Interviewer: What chemical problem does this site pose?

Designer: The target, an HTH arsR-type domain-containing protein, presents helices rich in methionine, leucine and phenylalanine, interspersed with charged residues. A binder has to cover the greasy surface while accommodating those charges. Every structure and binding effect discussed here is a computer prediction, not a measurement.

Interviewer: The target sequence is: MSTVNASTATILNLEHVDLIDKDEHIEQASRAMKAMSHPLRLKILCVLGDREVSVQDIVDSVGTSQSNISQHLAILRDKGVLRTRKDANRVFYRVGDTRTLRLISMMRDVFCGFSK

The starting design, a 65-residue minibinder with two helices, is: SKYEKYMEEFIDELDKSGALLEAAEEKIDDDGDDDDEEALEELLEAQMEALEKYLRKIKKELEAS

Structure prediction before any mutation:
Amino acid sequence: MSTVNASTATILNLEHVDLIDKDEHIEQASRAMKAMSHPLRLKILCVLGDREVSVQDIVDSVGTSQSNISQHLAILRDKGVLRTRKDANRVFYRVGDTRTLRLISMMRDVFCGFSK
Amino acid sequence: SKYEKYMEEFIDELDKSGALLEAAEEKIDDDGDDDDEEALEELLEAQMEALEKYLRKIKKELEAS
């Protein structure tokens, strides 16, 4: 089975997880901050909060065209900020990063009048 | 409106923080691993703290008006 015994695998996994997680988290945070630095994308994130919301509900809440919303959702998904789930013929979006959720929650309280 | 003004200011801060992290990642890749990664993590935490402080400041200013 494994290439290493349990003690070695635990040590390697811890160091590997720490290095990869730190690199991935830092790079993801950088990409997320840049992806969030757009007025429409901030409005989308305000609508989402910590919830899972369909594309149509995002469109209805933000008040611009579906094609414009879909373009910005794709940017947020491609940068790792949002995750998707399909349920029948509908696509749902949610914020997929815990650190980003903390900022979004504070941002919602400030700009969107929503309470968590 | 004042909400749009504060949102634009926050967007600027987000962009600056992202650029700082990106630049730091580029510079540190040339030298050792352990101390450089600790410095990057401290920078990330400092940027997150600064953004949260900025949001709290904006919230207070909006509530006072």

What happens on mutating the binder's tyrosine 6 to leucine, leucine 14 to glycine and glutamate 25 to tyrosine?

Designer: Binding is predicted to weaken greatly. Originally, these first-helix residues meet target Phe111, Met36 and Ser37, and Ile26 and Glu27, respectively. The variant has no reliable placement. Glycine may remove packing and loosen the helix, but the three effects can't be separated.

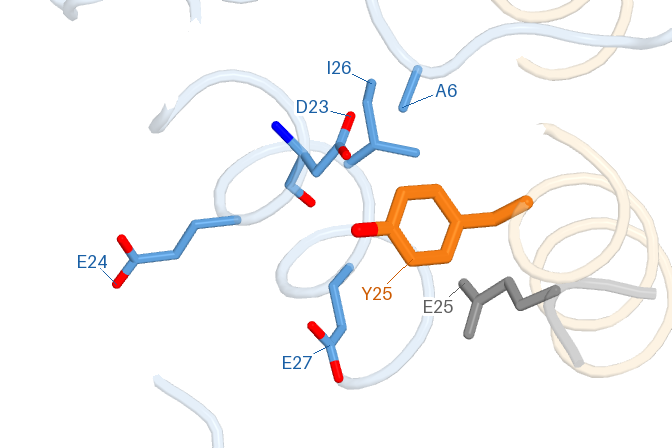
Glutamate 25 to tyrosine near target Ile26 and Glu27, with the old side chain gray, the new one orange and target residues blue. Each close-up shows one of several predicted models, with close polar atoms joined by dashes; only those that persist from model to model count as bonds in the text.

Interviewer: And leucine 21 to glutamine, glutamate 37 to aspartate and leucine 55 to valine?

Designer: This too is predicted to weaken binding sharply, leaving the docking uncertain. Leu21 normally rests against target Ser30 and Met33, and Leu55 against target Met106, Met107 and Val110. Polar or shorter replacements plausibly cover those surfaces poorly.

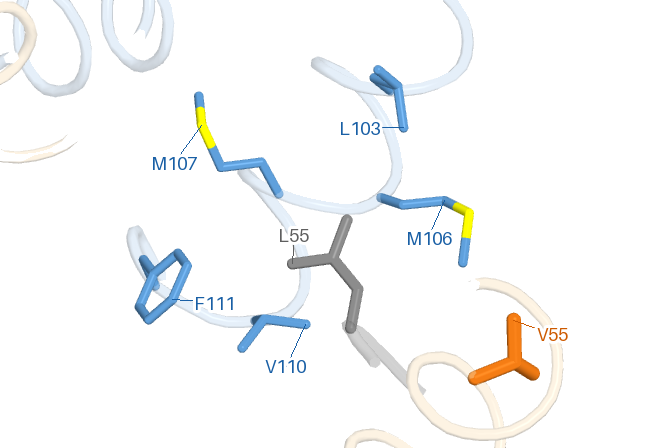
Leucine 55 to valine, overlaid on the earlier pose, near target Met106, Met107 and Val110.

Interviewer: What about serine 17 to phenylalanine with methionine 48 to isoleucine?

Designer: Predicted binding weakens, so the starting design remains the current lead. Position 17 only grazes target Met33 either way. On the second helix, Met48 reaches target Met33, Arg99 and Leu103, whereas the shorter, branched isoleucine keeps only Arg99, which may explain the loss.

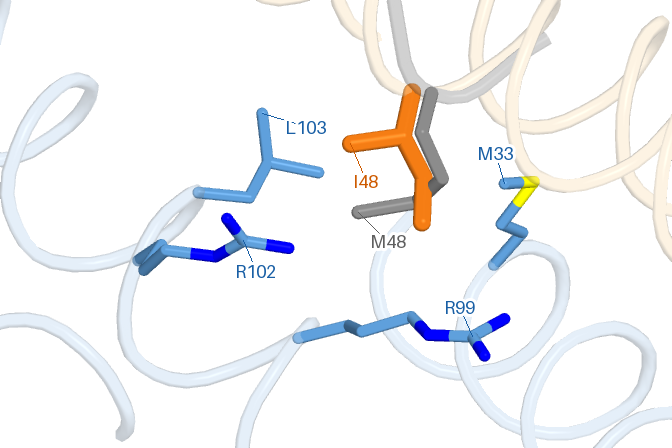
Methionine 48 to isoleucine, near target Met33, Arg99 and Leu103.

Interviewer: And methionine 48 to tryptophan alone?

Designer: That is predicted to strengthen binding greatly, and becomes the current lead. Trp48 keeps methionine's partners and adds target Thr100, while binder Glu52 gains a salt bridge to target Arg99. The broad ring probably fills the space between target helices more completely.

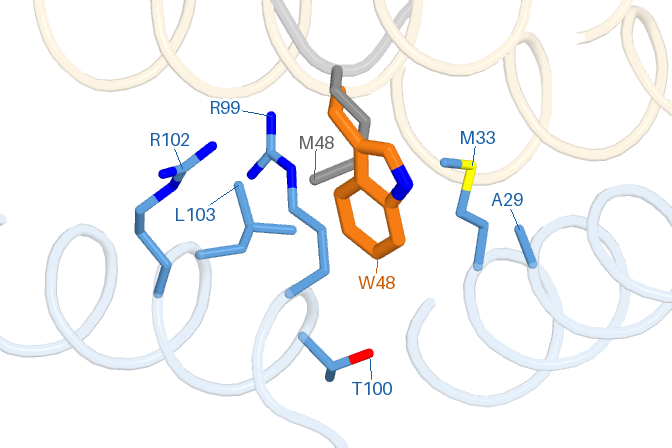
Methionine 48 to tryptophan, among target Met33, Arg99, Thr100 and Leu103.

Interviewer: How about glutamate 25 to methionine with lysine 53 to asparagine?

Designer: The pair strengthens predicted binding, and both carry forward. Glu25 sits beside the similarly negative target Glu27; methionine removes that likely repulsion and lies against target Ile26 and Glu27. Position 53 has no lasting contact before or after, making 25 the likelier contributor.

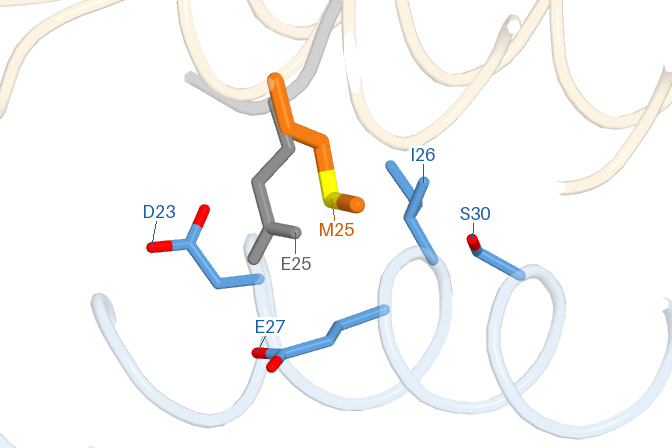
Glutamate 25 to methionine, beside target Ile26 and Glu27.

Interviewer: What of aspartate 30 to threonine, leucine 40 to phenylalanine and glutamate 45 to tyrosine?

Designer: Much weaker binding is predicted. Position 45 loses its salt bridge to target Arg99, and binder Gly18 loses its backbone hydrogen bond to target Ser30. Position 30 stays off the interface. Phe40 still meets target Ile26, but its bulk may shift the binder.

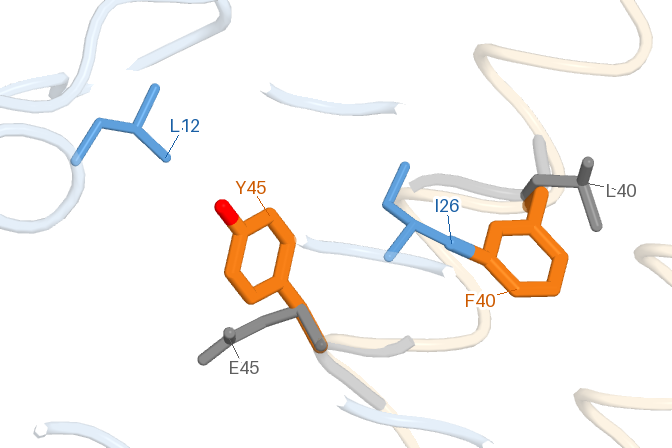
Leucine 40 to phenylalanine and glutamate 45 to tyrosine, with target Leu12 and Ile26 and the old binder overlaid on the new pose.

Interviewer: And alanine 19 to serine, aspartate 29 to arginine and leucine 40 to alanine?

Designer: Together they are predicted to strengthen binding, and this becomes the current lead. Unlike aspartate, Arg29 forms a salt bridge with target Glu27. Ala40 largely withdraws from target Ile26, which binder Leu21 now reaches, and position 19 still just brushes target Lys34. Charge pairing and reduced bulk could both help, though neither is isolated.

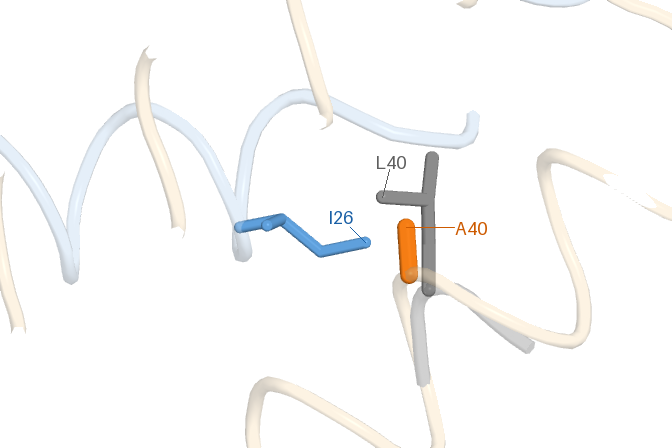
Leucine 40 to alanine, beside target Ile26.

Interviewer: What follows from phenylalanine 10 to serine, leucine 14 to proline and lysine 59 to methionine?

Designer: Modelled binding weakens severely, with no dependable arrangement of the complex. In the current lead, Phe10 covers target Leu42, Leu103, Met107 and Phe111; Leu14 covers target Met33, Met36, Ser37 and Leu42; and Lys59 pairs with target Asp109. Serine sacrifices hydrophobic surface, methionine removes the charge, and proline probably disrupts the helix.

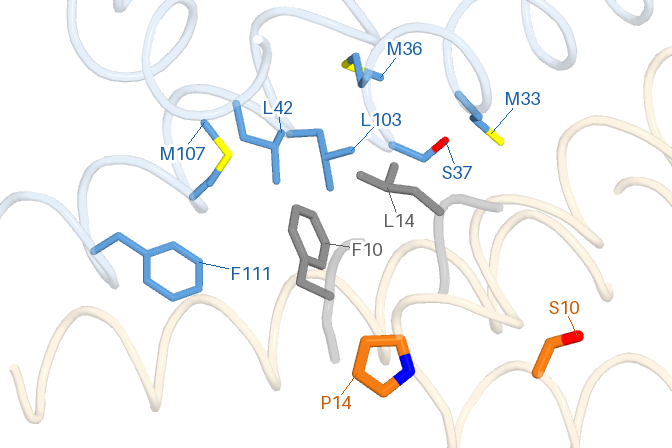
Leucine 14 to proline and phenylalanine 10 to serine, overlaid on the earlier pose, near target Met36, Leu42 and Phe111.

Interviewer: How about methionine 25 to glycine with isoleucine 58 to valine?

Designer: Predicted binding hardly changes, and neither is kept. Gly25 gives up most of the packing around target Ile26 and Glu27, while Val58 still meets target Val110. Perhaps removing glutamate at 25 matters more than adding methionine, although a new salt bridge from binder Glu41 to target Lys22 could be compensating.

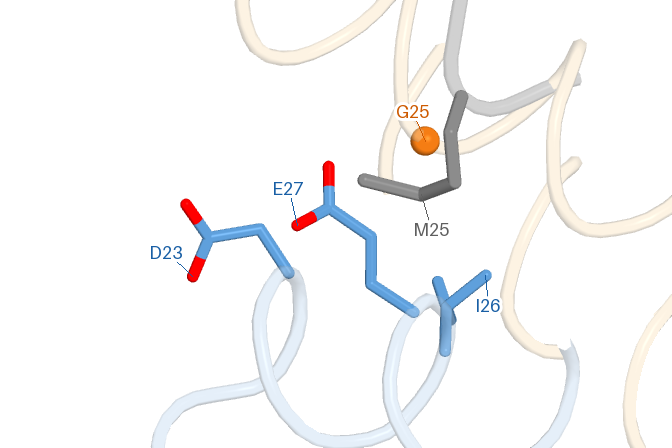
Methionine 25 to glycine, near target Asp23, Ile26 and Glu27.

Interviewer: And leucine 14 to phenylalanine?

Designer: It is predicted to weaken binding. The ring keeps leucine's partners and adds target Leu103, but binder Leu21 loses target Ile26. Extra bulk in one place may pry the helix away in another.

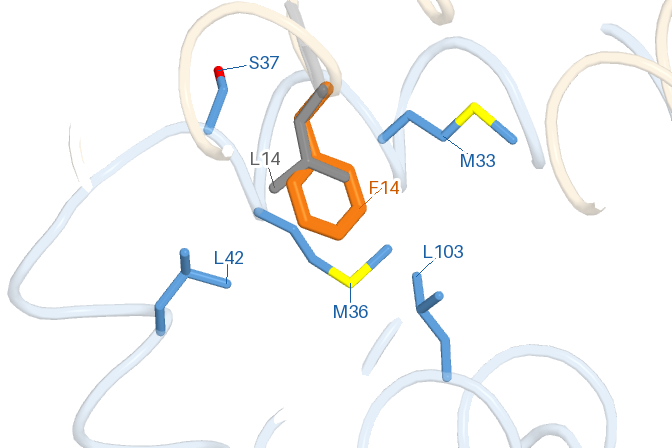
Leucine 14 to phenylalanine, among target Met33, Met36, Leu42 and Leu103.

Interviewer: What about glutamate 37 to arginine with glutamate 45 to glutamine?

Designer: Computed binding stays about level, so the current lead stands. Arg37 turns a like-charge encounter with target Asp23 into a salt bridge, while Gln45 gives up the bridge to target Arg99. The effects may cancel, or both may be small.

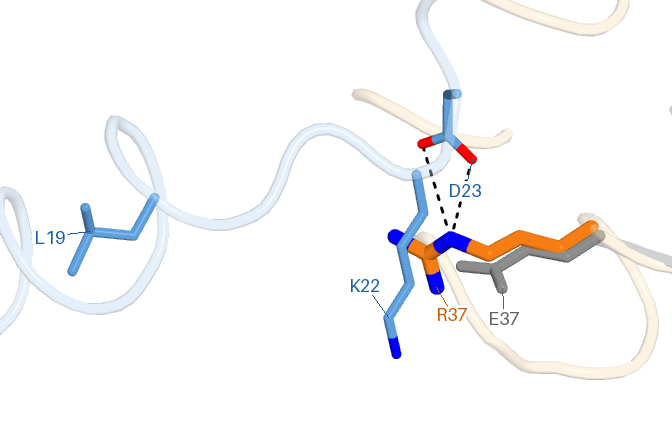
Glutamate 37 to arginine, near target Lys22 and Asp23.

Interviewer: And aspartate 30 to glutamate?

Designer: No real change in binding is predicted, and it isn't kept. Both acids sit on the first helix without steadily touching the target, so the extra length presumably has nothing to engage.

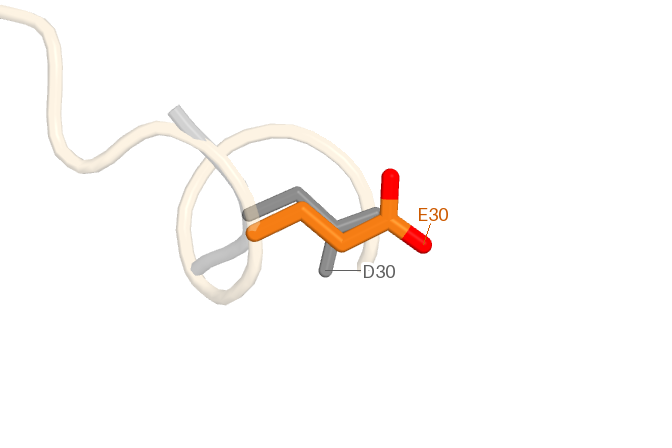
Aspartate 30 to glutamate, with no target residue close enough to draw.

Interviewer: What does serine 17 to lysine do?

Designer: It weakens predicted binding. Either residue merely skims target Met33, so local contacts don't explain it. Elsewhere, binder Leu14, Leu21 and Glu52 lose their respective interactions with target Leu42, Ile26 and Arg99, suggesting a wider shift.

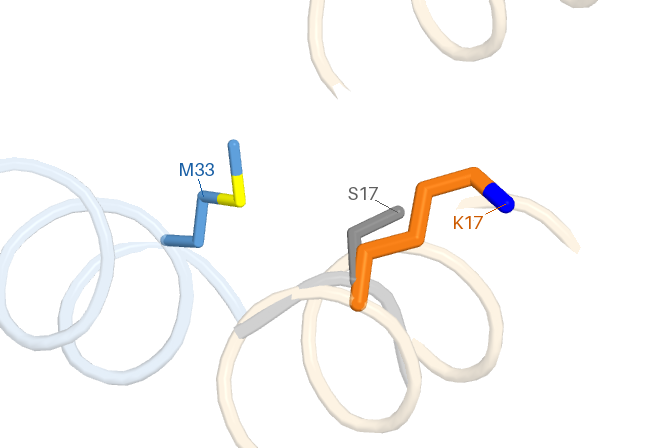
Serine 17 to lysine, beside target Met33.

Interviewer: And alanine 40 to tryptophan?

Designer: Binding is expected to weaken. Despite its size, tryptophan makes only glancing contact with target Ile26, as alanine does, and binder Glu41 loses its hydrogen bond to target His25. Alongside the phenylalanine variant, this suggests that large rings fit poorly here.

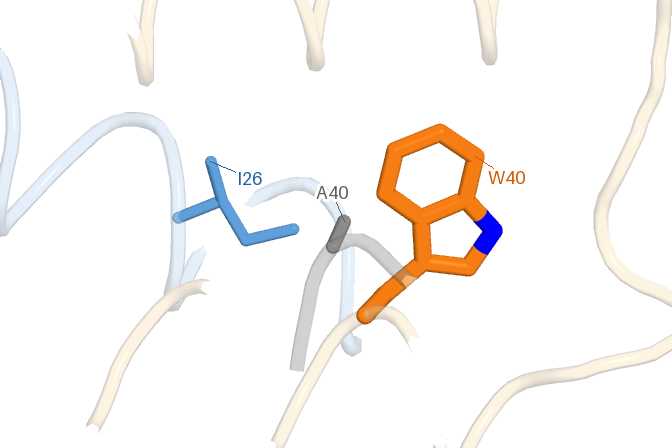
Alanine 40 to tryptophan near target Ile26, with the old binder overlaid on the new pose.

Interviewer: How about serine 19 to threonine?

Designer: Binding is essentially unchanged in the prediction, and serine stays. Both small side chains scarcely reach target Lys34. Binder Leu21 loses target Ile26 here too, so that loss alone probably can't explain the results for Phe14 or Lys17 in the binder.

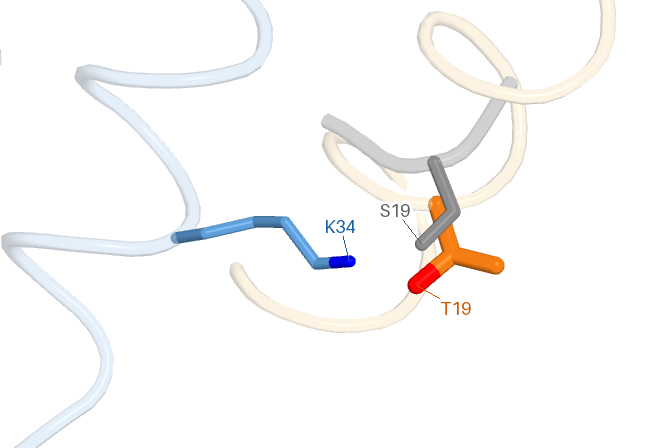
Serine 19 to threonine, beside target Lys34.

Interviewer: What of leucine 14 to lysine, arginine 29 to lysine and leucine 62 to phenylalanine?

Designer: They are predicted to weaken binding greatly, and the new contacts can't be trusted. Lys29 retains the charge that pairs with target Glu27, and position 62, previously against target Phe114, stays hydrophobic. The likeliest cause is Lys14, which would bring a charge among target Met33, Met36 and Leu42.

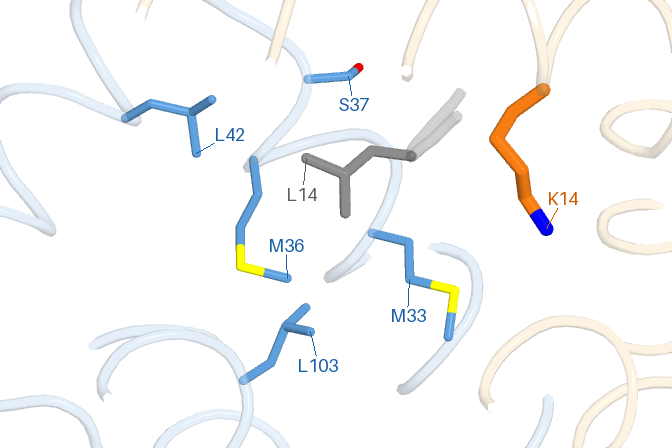
Leucine 14 to lysine, overlaid on the earlier pose, among target Met33, Met36 and Leu42.

Interviewer: And glutamate 41 to leucine?

Designer: Predicted binding is about the same, so glutamate stays. Leucine keeps contact with target Ile26 and trades the hydrogen bond to target His25 for packing against target Lys22, apparently an even exchange.

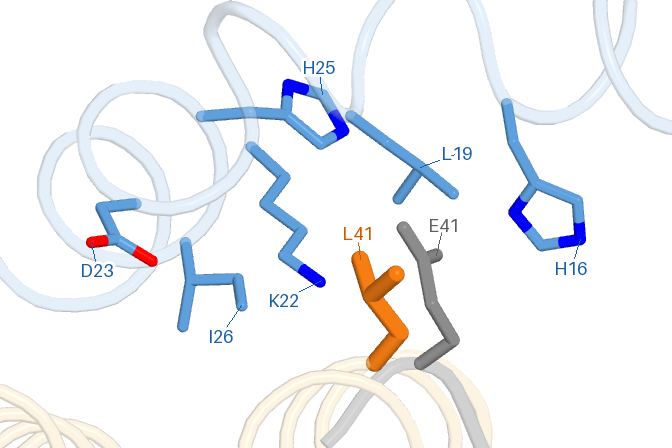
Glutamate 41 to leucine, near target Lys22, His25 and Ile26.

Interviewer: Which design comes out best overall?

Designer: The one carrying Ser19, Met25, Arg29, Ala40, Trp48 and Asn53. Its interface is confidently modelled, and it is predicted to bind far more strongly than the start. Its sequence is: SKYEKYMEEFIDELDKSGSLLEAAMEKIRDDGDDDDEEAAEELLEAQWEALENYLRKIKKELEAS

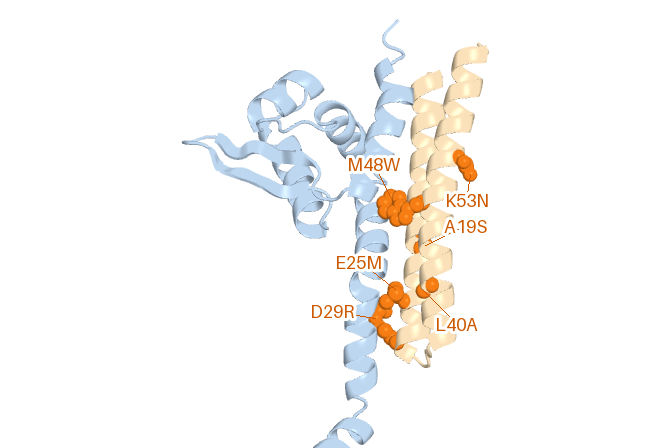
The final complex, with the target pale blue, the binder pale orange and side chains that differ from the start as orange spheres.

Interviewer: So what does this target want from a binder?

Designer: The predictions favor a continuous hydrophobic face: binder Met7, Phe10, Ile11, Leu14 and Leu21 on one helix, and Trp48, Leu51 and Leu55 on the other. Size matters position by position. Tryptophan at 48 is the clearest single gain, whereas 14 prefers leucine to phenylalanine, and variants with glycine, proline or lysine there all fare badly, albeit alongside other mutations.

Around that face, they favor a neutral residue at binder position 25 and arginine at 29, both facing target Glu27, plus a small residue at 40, though these gains come from combined mutations. Binder positions 19, 30 and 41 tolerate modest changes. The predictions argue against lysine at 17, large rings at 40, and shrinking or charging the central hydrophobic residues.